The target was a DUF4426 domain-containing protein from Porticoccaceae, with this sequence: MKNKANWSCLGLLIAALWSAHGAWAEDRPFREFGDYRVYYSAFNSSFVDPDIAATYEIVRGRDRGLINIAVVPMGTMGGRPAQVSGHVSNIFAQRQKLDFFEVREGDAVYYLAPFRFEHEDSLTFNVTVKPAPDLPSYTLSFQKTFYRDR

The starting binder was this nanobody, numbered sequentially along its chain: QVQLQESGGGLVQAGGSLRLSCAASGRTSSLNVMGWFRQAPGKEREFVAAIRLRSGTTYDADSVKGRFAISRDNAKNTVYLQMNSLKPEDTAVYYCAAWLIRPSVGDDTITSYWGQGTQVTVSS

This is the structural model for those sequences.
């Protein structure tokens, strides 16, 4: 006879493993600094939510990109206010300052900065984050190539 | 795993010409871009010219536009910088550079390779 406890325990164990693996396999890149995760992404301006673009007067275009930084305390899902600054450079050493502004969505916040790119620009982003006034600044760097026809 | 060897530098009179060469060796088949930077004494290194190896698209700094031309010979894994109408302010060490770009989810990898440099001196 199938033991009712054994079958139930097996199903529960499998579900827990799938849930844990799914949560840890999230594609969103981050760097850990102390008790914070700093999530980062850069994308064409066409991917920004139209309501966000209208609210924050974001210029969208084929040669316009946005970088998103979220400073998230460990064990939470929402970004918190932080100081965020940085620059972006191409492989030809031409630099642009990243002028970050805060975006609020409910109790969560994140930071956007516009940048321009040429077709097939391979860009290096250098970002400095100060998660709280009493904590040191942390730096991160990442790279992405942008295409004007995408 | 990519090595760059520059050649063709030297001393030339103002108004003259030189052709620099940069030969790439090693795992070169995945290189995306090759180009040239220069550094004069007391100045920051500056971009000169670059070429995308697959498409042949070229890029020139404003300071050299119309005077310098970059070209490639993919069979030899070599790029050339033809420098014409040379001026004393073109005097610098010229560095070859190459970039390998590997797309990835959320974050690309850009690896740069640099040569040792070749001196170009333009006398007035």
């Amino acid at each position: 006879m199938k033991n009712k406890a054994n079958w139930s325990c097996l199903g529960l164990l499998i579900a827990a493993l799938w849930s844990a693996h799914g949560a840890w396999a999230e594609d969103r890149p981050f760097r850990e600094f102390g008790d914070y995760r700093v999530y980062y992404s850069a994308f064409n301006s066409s991917f920004v939510d139209p309501d966000i673009a209208a609210t924050y007067e974001i210029v969208r275009g084929r040669d316009r990109g946005l970088i998103n930084i979220a400073v998230v305390p460990m064990g939470t899902m929402g970004g918190r206010p932080a100081q965020v600054s940085g620059h972006v450079s191409n492989i030809f050493a031409q630099r642009q300052k990243l002028d970050f502004f805060e975006v609020r969505e409910g109790d969560a916040v994140y930071y956007l900065a516009p940048f321009r790119f040429e077709h097939e620009d391979s860009l290096t982003f250098n970002v400095t984050v100060k998660p709280a006034p009493d904590l040191p600044s942390y730096t991160l760097s990442f790279q992405k190539t942008f295409y004007r026809d995408r | 795993q990519v090595q760059l060897q520059e050649s063709g530098g030297g001393l030339v009179q103002a108004g003259g010409s030189l052709r620099l060469s940069c030969a790439a060796s090693g795992r070169t088949s995945s290189l995306n871009v090759m180009g040239w930077f220069r550094q004069a004494p007391g100045k920051e290194r500056e971009f000169v010219a670059a070429i995308r190896l697959r498409s042949g698209t070229t890029y020139d700094a404003d300071s050299v536009k119309g005077r310098f031309a970059i070209s490639r010979d993919n069979a030899k894994n070599t790029v050339y910088l033809q420098m014409n109408s040379l001026k004393p302010e073109d005097t610098a060490v010229y560095y070859c550079a190459a970039w390998l770009i590997r797309p990835s989810v959320g974050d690309d990898t850009i690896t740069s390779y640099w040569g040792q440099g070749t001196q170009v001196t333009v006398s007035s």

Every structure and every effect on binding was computed with a predictive model, and none was measured.

## Positions 99 and 104

The first candidate swapped tryptophan 99 to isoleucine and serine 104 to glycine, both in the binder's CDR3 loop. Predicted affinity fell. Trp99 had rested against the target's Ile91, while Ser104 had no lasting contact, and afterwards the binder could not be placed reliably. Losing the broad ring was a plausible cause, but the swaps were not tested separately.

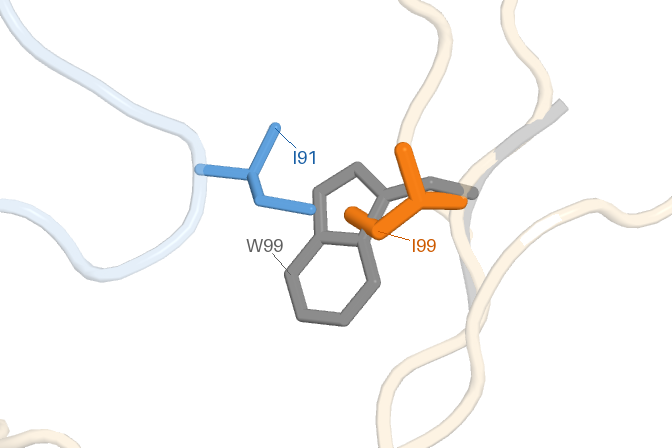
Tryptophan 99 to isoleucine, overlaid on the earlier pose beside target Ile91, with the old side chain gray, the new one orange and the target blue. These views use one predicted model apiece and draw its polar contacts as dashes; a bond that most other predictions lack is treated as absent in the text.

## Position 110

Swapping isoleucine 110 to leucine, also in CDR3, was predicted to impair binding. Ile110 had nestled against the target's Ile91, Ser122 and Gln143, its backbone hydrogen bonded to Gln143. Leucine left the pose uncertain. It is equally large but branches farther from the backbone, which suggested that shape mattered here.

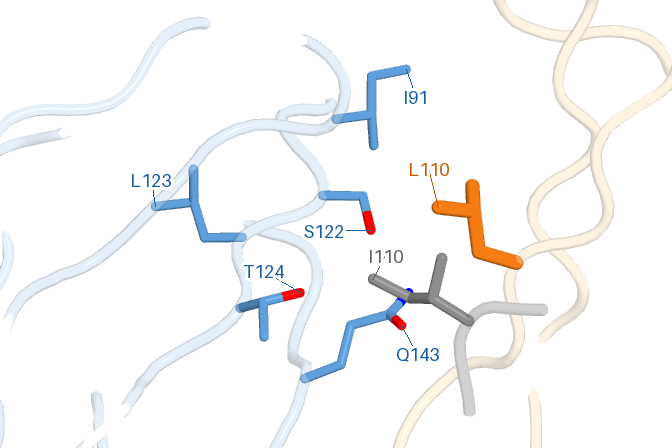
Isoleucine 110 to leucine, with target Ile91, Ser122, Leu123, Thr124 and Gln143.

## Position 108

Next, CDR3's aspartate 108 went to arginine, and the modelled interaction got much weaker. Asp108 had paired backbone to backbone with the target's Gln143, lain against Gln143 and Lys144, and hydrogen bonded to both the backbone and side chain of Thr145. Arginine gave no dependable pose. A long, positive side chain probably suited the neighbourhood of Lys144 poorly.

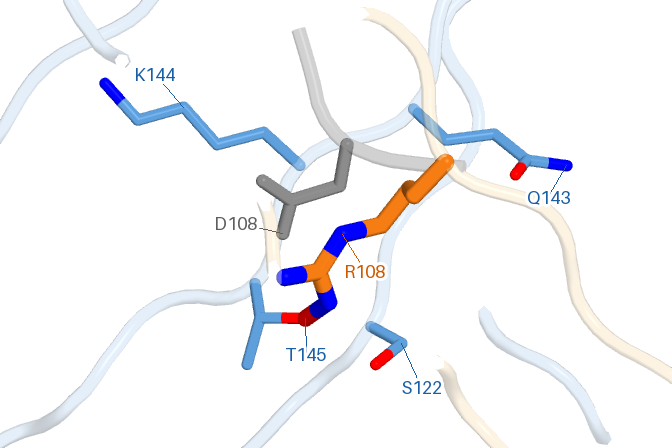
Aspartate 108 to arginine, with target Ser122, Gln143, Lys144 and Thr145.

## Position 109

One residue along, swapping threonine 109 to serine left predicted affinity about the same. Both side chains only grazed the target's Gln143, so threonine's extra methyl group seemed to contribute little. The starting sequence remained the working design.

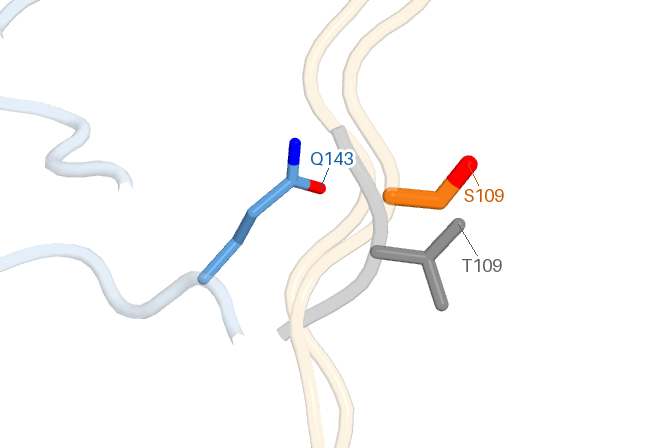
Threonine 109 to serine, beside target Gln143.

## Position 50

In CDR2, a candidate taking alanine 50 to tyrosine scored far below the working design. Ala50 had touched the target's Phe92, as had the binder's Phe37, Phe47 and Tyr59. With tyrosine, no clear binding arrangement emerged. The likely explanation was that alanine left room for the target's ring and tyrosine filled it.

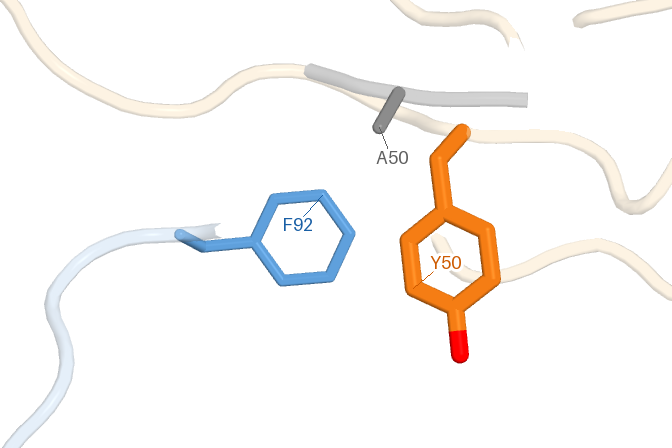
Alanine 50 to tyrosine, beside target Phe92.

## Position 107

Back in CDR3, aspartate 107 was swapped to valine, and predicted affinity rose. Asp107 had made a salt bridge with the target's Arg31, a hydrogen bond to the backbone of Gln143 and a contact with Phe142. Valine kept only the last. Perhaps a nonpolar group suited that ring, and aspartate's polar bonds had not repaid the cost of shedding water. This candidate became the working design.

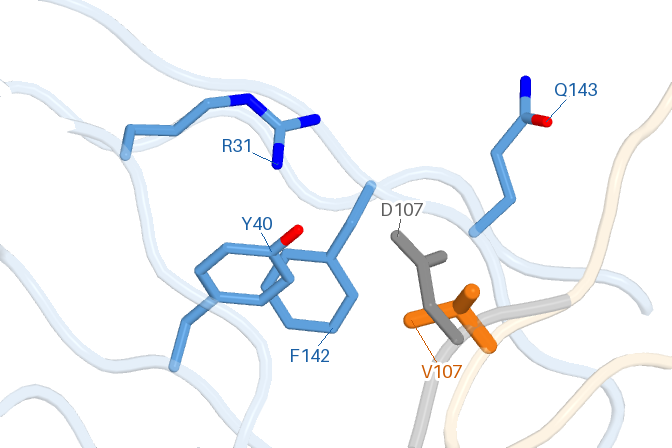
Aspartate 107 to valine, with target Arg31, Tyr40, Phe142 and Gln143.

## Position 107 again

The following swap, valine 107 to glutamate, was expected to enhance affinity further. Glutamate stayed against the target's Phe142 and added a hydrogen bond to Tyr40. Being one carbon longer than aspartate, it could apparently offer the ring a nonpolar stretch while its tip reached a polar partner. Glu107 was carried forward.

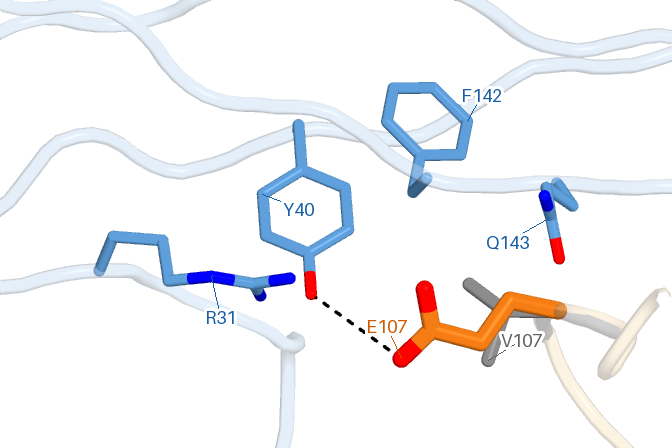
Valine 107 to glutamate, with target Arg31, Tyr40, Phe142 and Gln143.

## Positions 59 and 108

Tyrosine 59 to valine, in CDR2, came together with aspartate 108 to glutamate. The modelled interaction got weaker. Val59 still met the target's Phe92, which the binder's Val33 now touched too. Glu108 preserved the hydrogen bonds and the contact with target Lys144, though its other packing shifted from Gln143 to Thr145. Elsewhere, the binder's Arg52 lost its salt bridge to target Glu120. That may have contributed, but neither swap could be singled out.

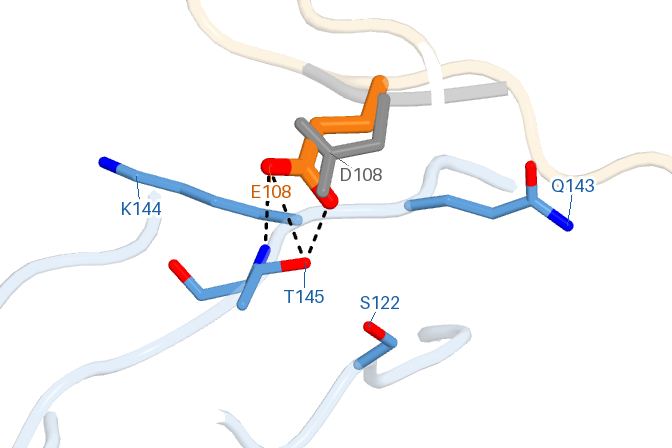
Aspartate 108 to glutamate, with target Ser122, Gln143, Lys144 and Thr145.

## Positions 33 and 109

With valine 33 to alanine in CDR1 and threonine 109 to isoleucine in CDR3, predicted affinity fell sharply. Val33 had leaned on the target's Ile91, and Thr109 had only brushed Gln143. The new complex was too uncertain to interpret. Less cover for Ile91, more bulk at 109, or both could have been responsible.

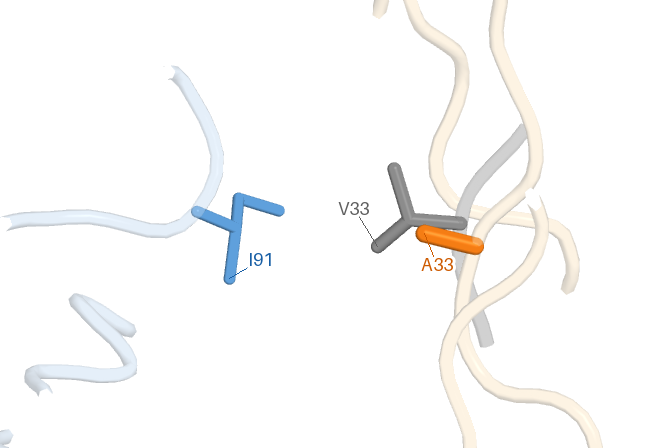
Valine 33 to alanine, beside target Ile91.

## Positions 107 and 108

Another candidate combined glutamate 107 to methionine with aspartate 108 to glutamine, and it scored far below the working design. Glu107 had engaged the target's Tyr40 and Phe142, and Asp108 the strand from Gln143 to Thr145. With both acids gone, the binder had no trustworthy placement. Lost charge was a possible cause, though each swap's share was unknown.

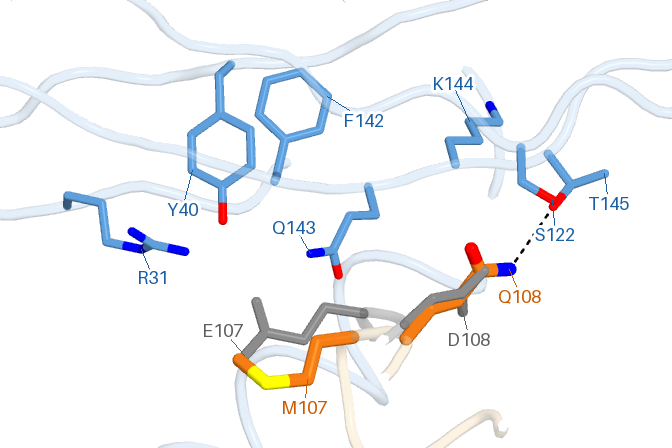
Glutamate 107 to methionine and aspartate 108 to glutamine, with target residues including Arg31, Tyr40 and Phe142 through Thr145.

## Positions 33 and 110

Valine 33 to tyrosine, paired with isoleucine 110 to proline, was predicted to impair binding severely. Both original residues had contacted the target's Ile91, and no reliable pose survived their replacement. Tyrosine may have crowded that spot, while proline restricts the backbone and lacks an amide hydrogen to donate. Either could have done the damage.

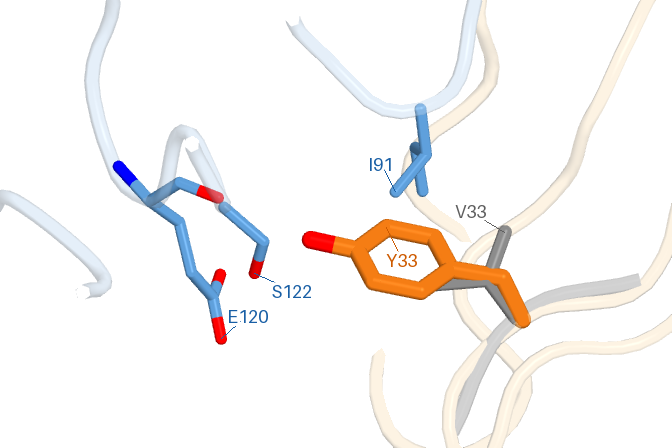
Valine 33 to tyrosine, overlaid on the earlier pose, with target Ile91, Glu120 and Ser122.

## Position 108 again

Aspartate 108 was then swapped to asparagine alone, and predicted affinity fell steeply. The contacts with the target's Gln143, Lys144 and Thr145 gave way to an uncertain pose. Since asparagine has nearly the same shape but is neutral, this pointed to a need for negative charge, perhaps because of Lys144. The other variants fitted that reading: only the glutamate candidate had kept a clear pose.

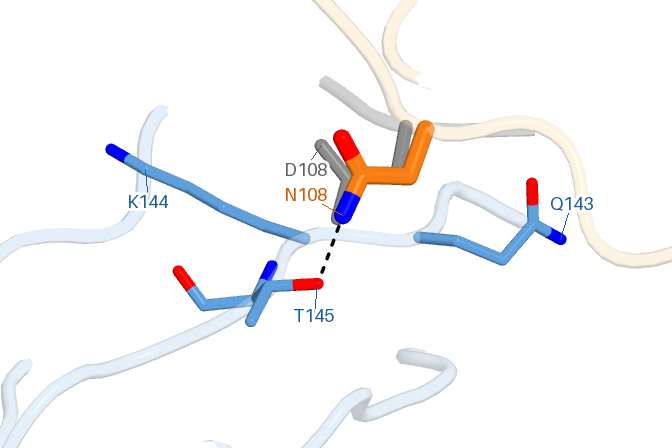
Aspartate 108 to asparagine, with target Gln143, Lys144 and Thr145.

## Position 52

In CDR2, arginine 52 to lysine was expected to reduce affinity. Lysine retained the salt bridge and the hydrogen bond to the backbone of target Glu120, and added one to the backbone of His119. But it no longer lay against Glu120, and the binder's Asp108 lost its packing against target Gln143. Arginine's flat end group seemed to supply a fit that charge alone did not.

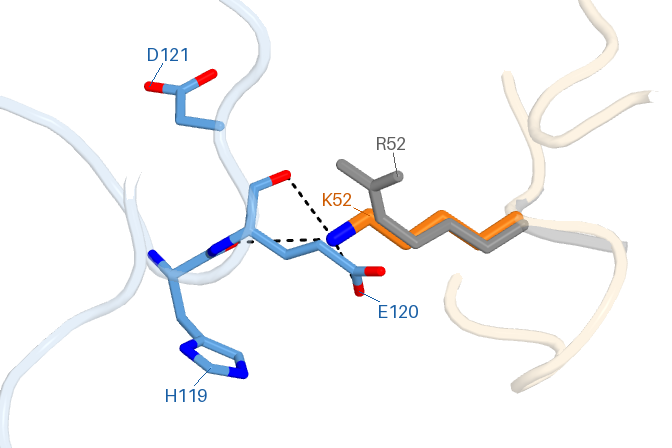
Arginine 52 to lysine, with target His119, Glu120 and Asp121.

## Position 59

On its own, tyrosine 59 to methionine scored below the working design. Methionine still reached the target's Phe92, although binder Asp108 again stopped packing against target Gln143. The contacts explained little here, but a rigid aromatic ring may have held Phe92 better than a flexible chain.

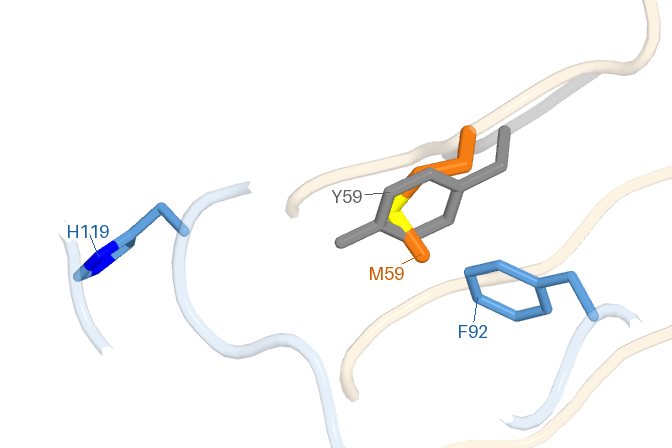
Tyrosine 59 to methionine, with target Phe92 and His119.

## Position 106

When CDR3's glycine 106 went to asparagine, the modelled interaction got stronger. Glycine had only skimmed the target's Lys144, whereas asparagine settled against Pro29, possibly widening the interface. Asn106 joined the working design.

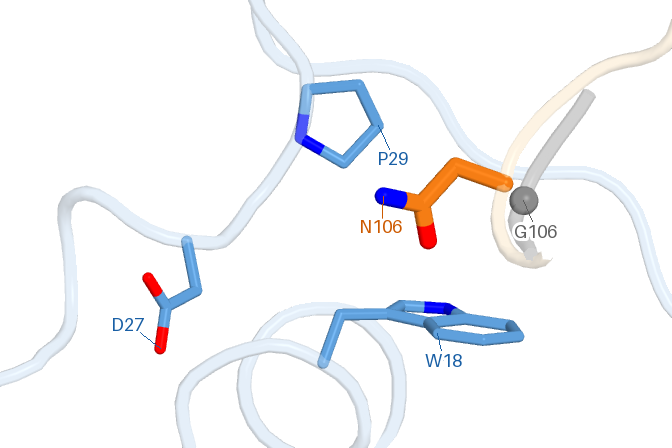
Glycine 106 to asparagine, with target Trp18, Asp27 and Pro29.

## Positions 103 and 105

Proline 103 to lysine and valine 105 to glycine, both in CDR3, were together predicted to improve binding. Pro103 had lacked a consistent partner, but lysine lay against the target's Tyr147 and hydrogen bonded to it. Gly105 gave up valine's faint touch on target Lys144, and binder Asn106 lost its contact with target Pro29. The Tyr147 interaction offered one explanation and a more flexible loop another, so neither swap earned sole credit. Both were kept.

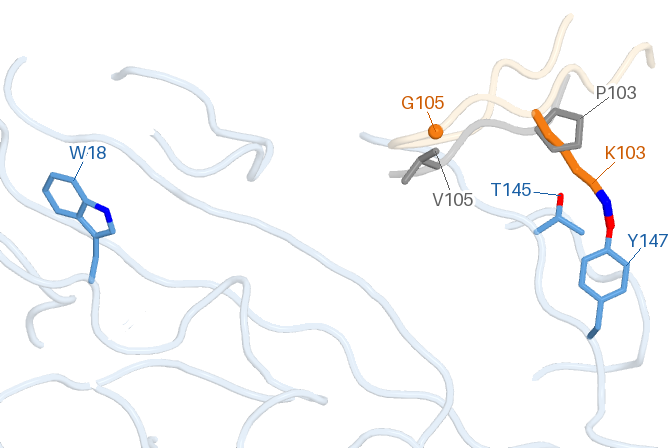
Proline 103 to lysine and valine 105 to glycine, with target Trp18, Thr145 and Tyr147.

## The resulting design

That candidate was the best overall. It carried Lys103, Gly105, Asn106 and Glu107, scored far above the start, and had a confidently predicted interface.

Its sequence was: QVQLQESGGGLVQAGGSLRLSCAASGRTSSLNVMGWFRQAPGKEREFVAAIRLRSGTTYDADSVKGRFAISRDNAKNTVYLQMNSLKPEDTAVYYCAAWLIRKSGNEDTITSYWGQGTQVTVSS

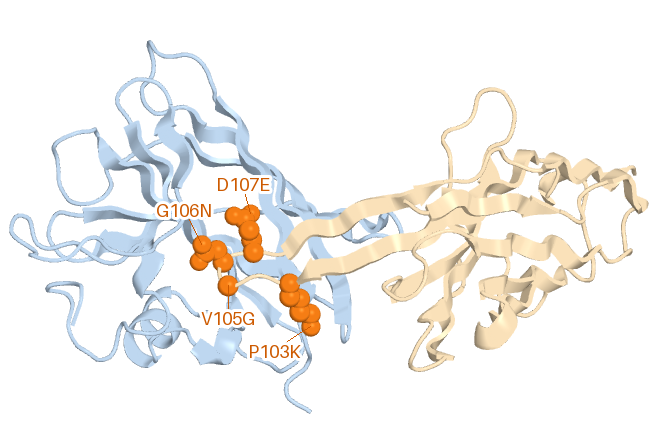
The whole final complex, with the target pale blue, the binder pale orange and the side chains that differ from the start as orange spheres.

## What the predictions favored

The predictions favored a close nonpolar fit around the target's Ile91 and Phe92. The binder's Val33, Trp99 and Ile110 met the first, while aromatic Phe37, Phe47 and Tyr59 and a small Ala50 surrounded the second. They also favored arginine at binder position 52, facing target Glu120, and aspartate at 108, along the target's Gln143 to Thr145 strand.

The predicted gains all came from binder positions 103 to 107. Glutamate did best at 107, ending up both bonded to and packed against target Tyr40. Asparagine was preferred to glycine at 106, and Lys103, introduced with Gly105, reached target Tyr147.

The swaps to avoid, by these predictions, were above all those adding bulk at 50 or removing the negative charge at 108. Even leucine at 110, lysine at 52 and methionine at 59 lowered predicted affinity, suggesting that those positions needed a particular shape as well as suitable chemistry.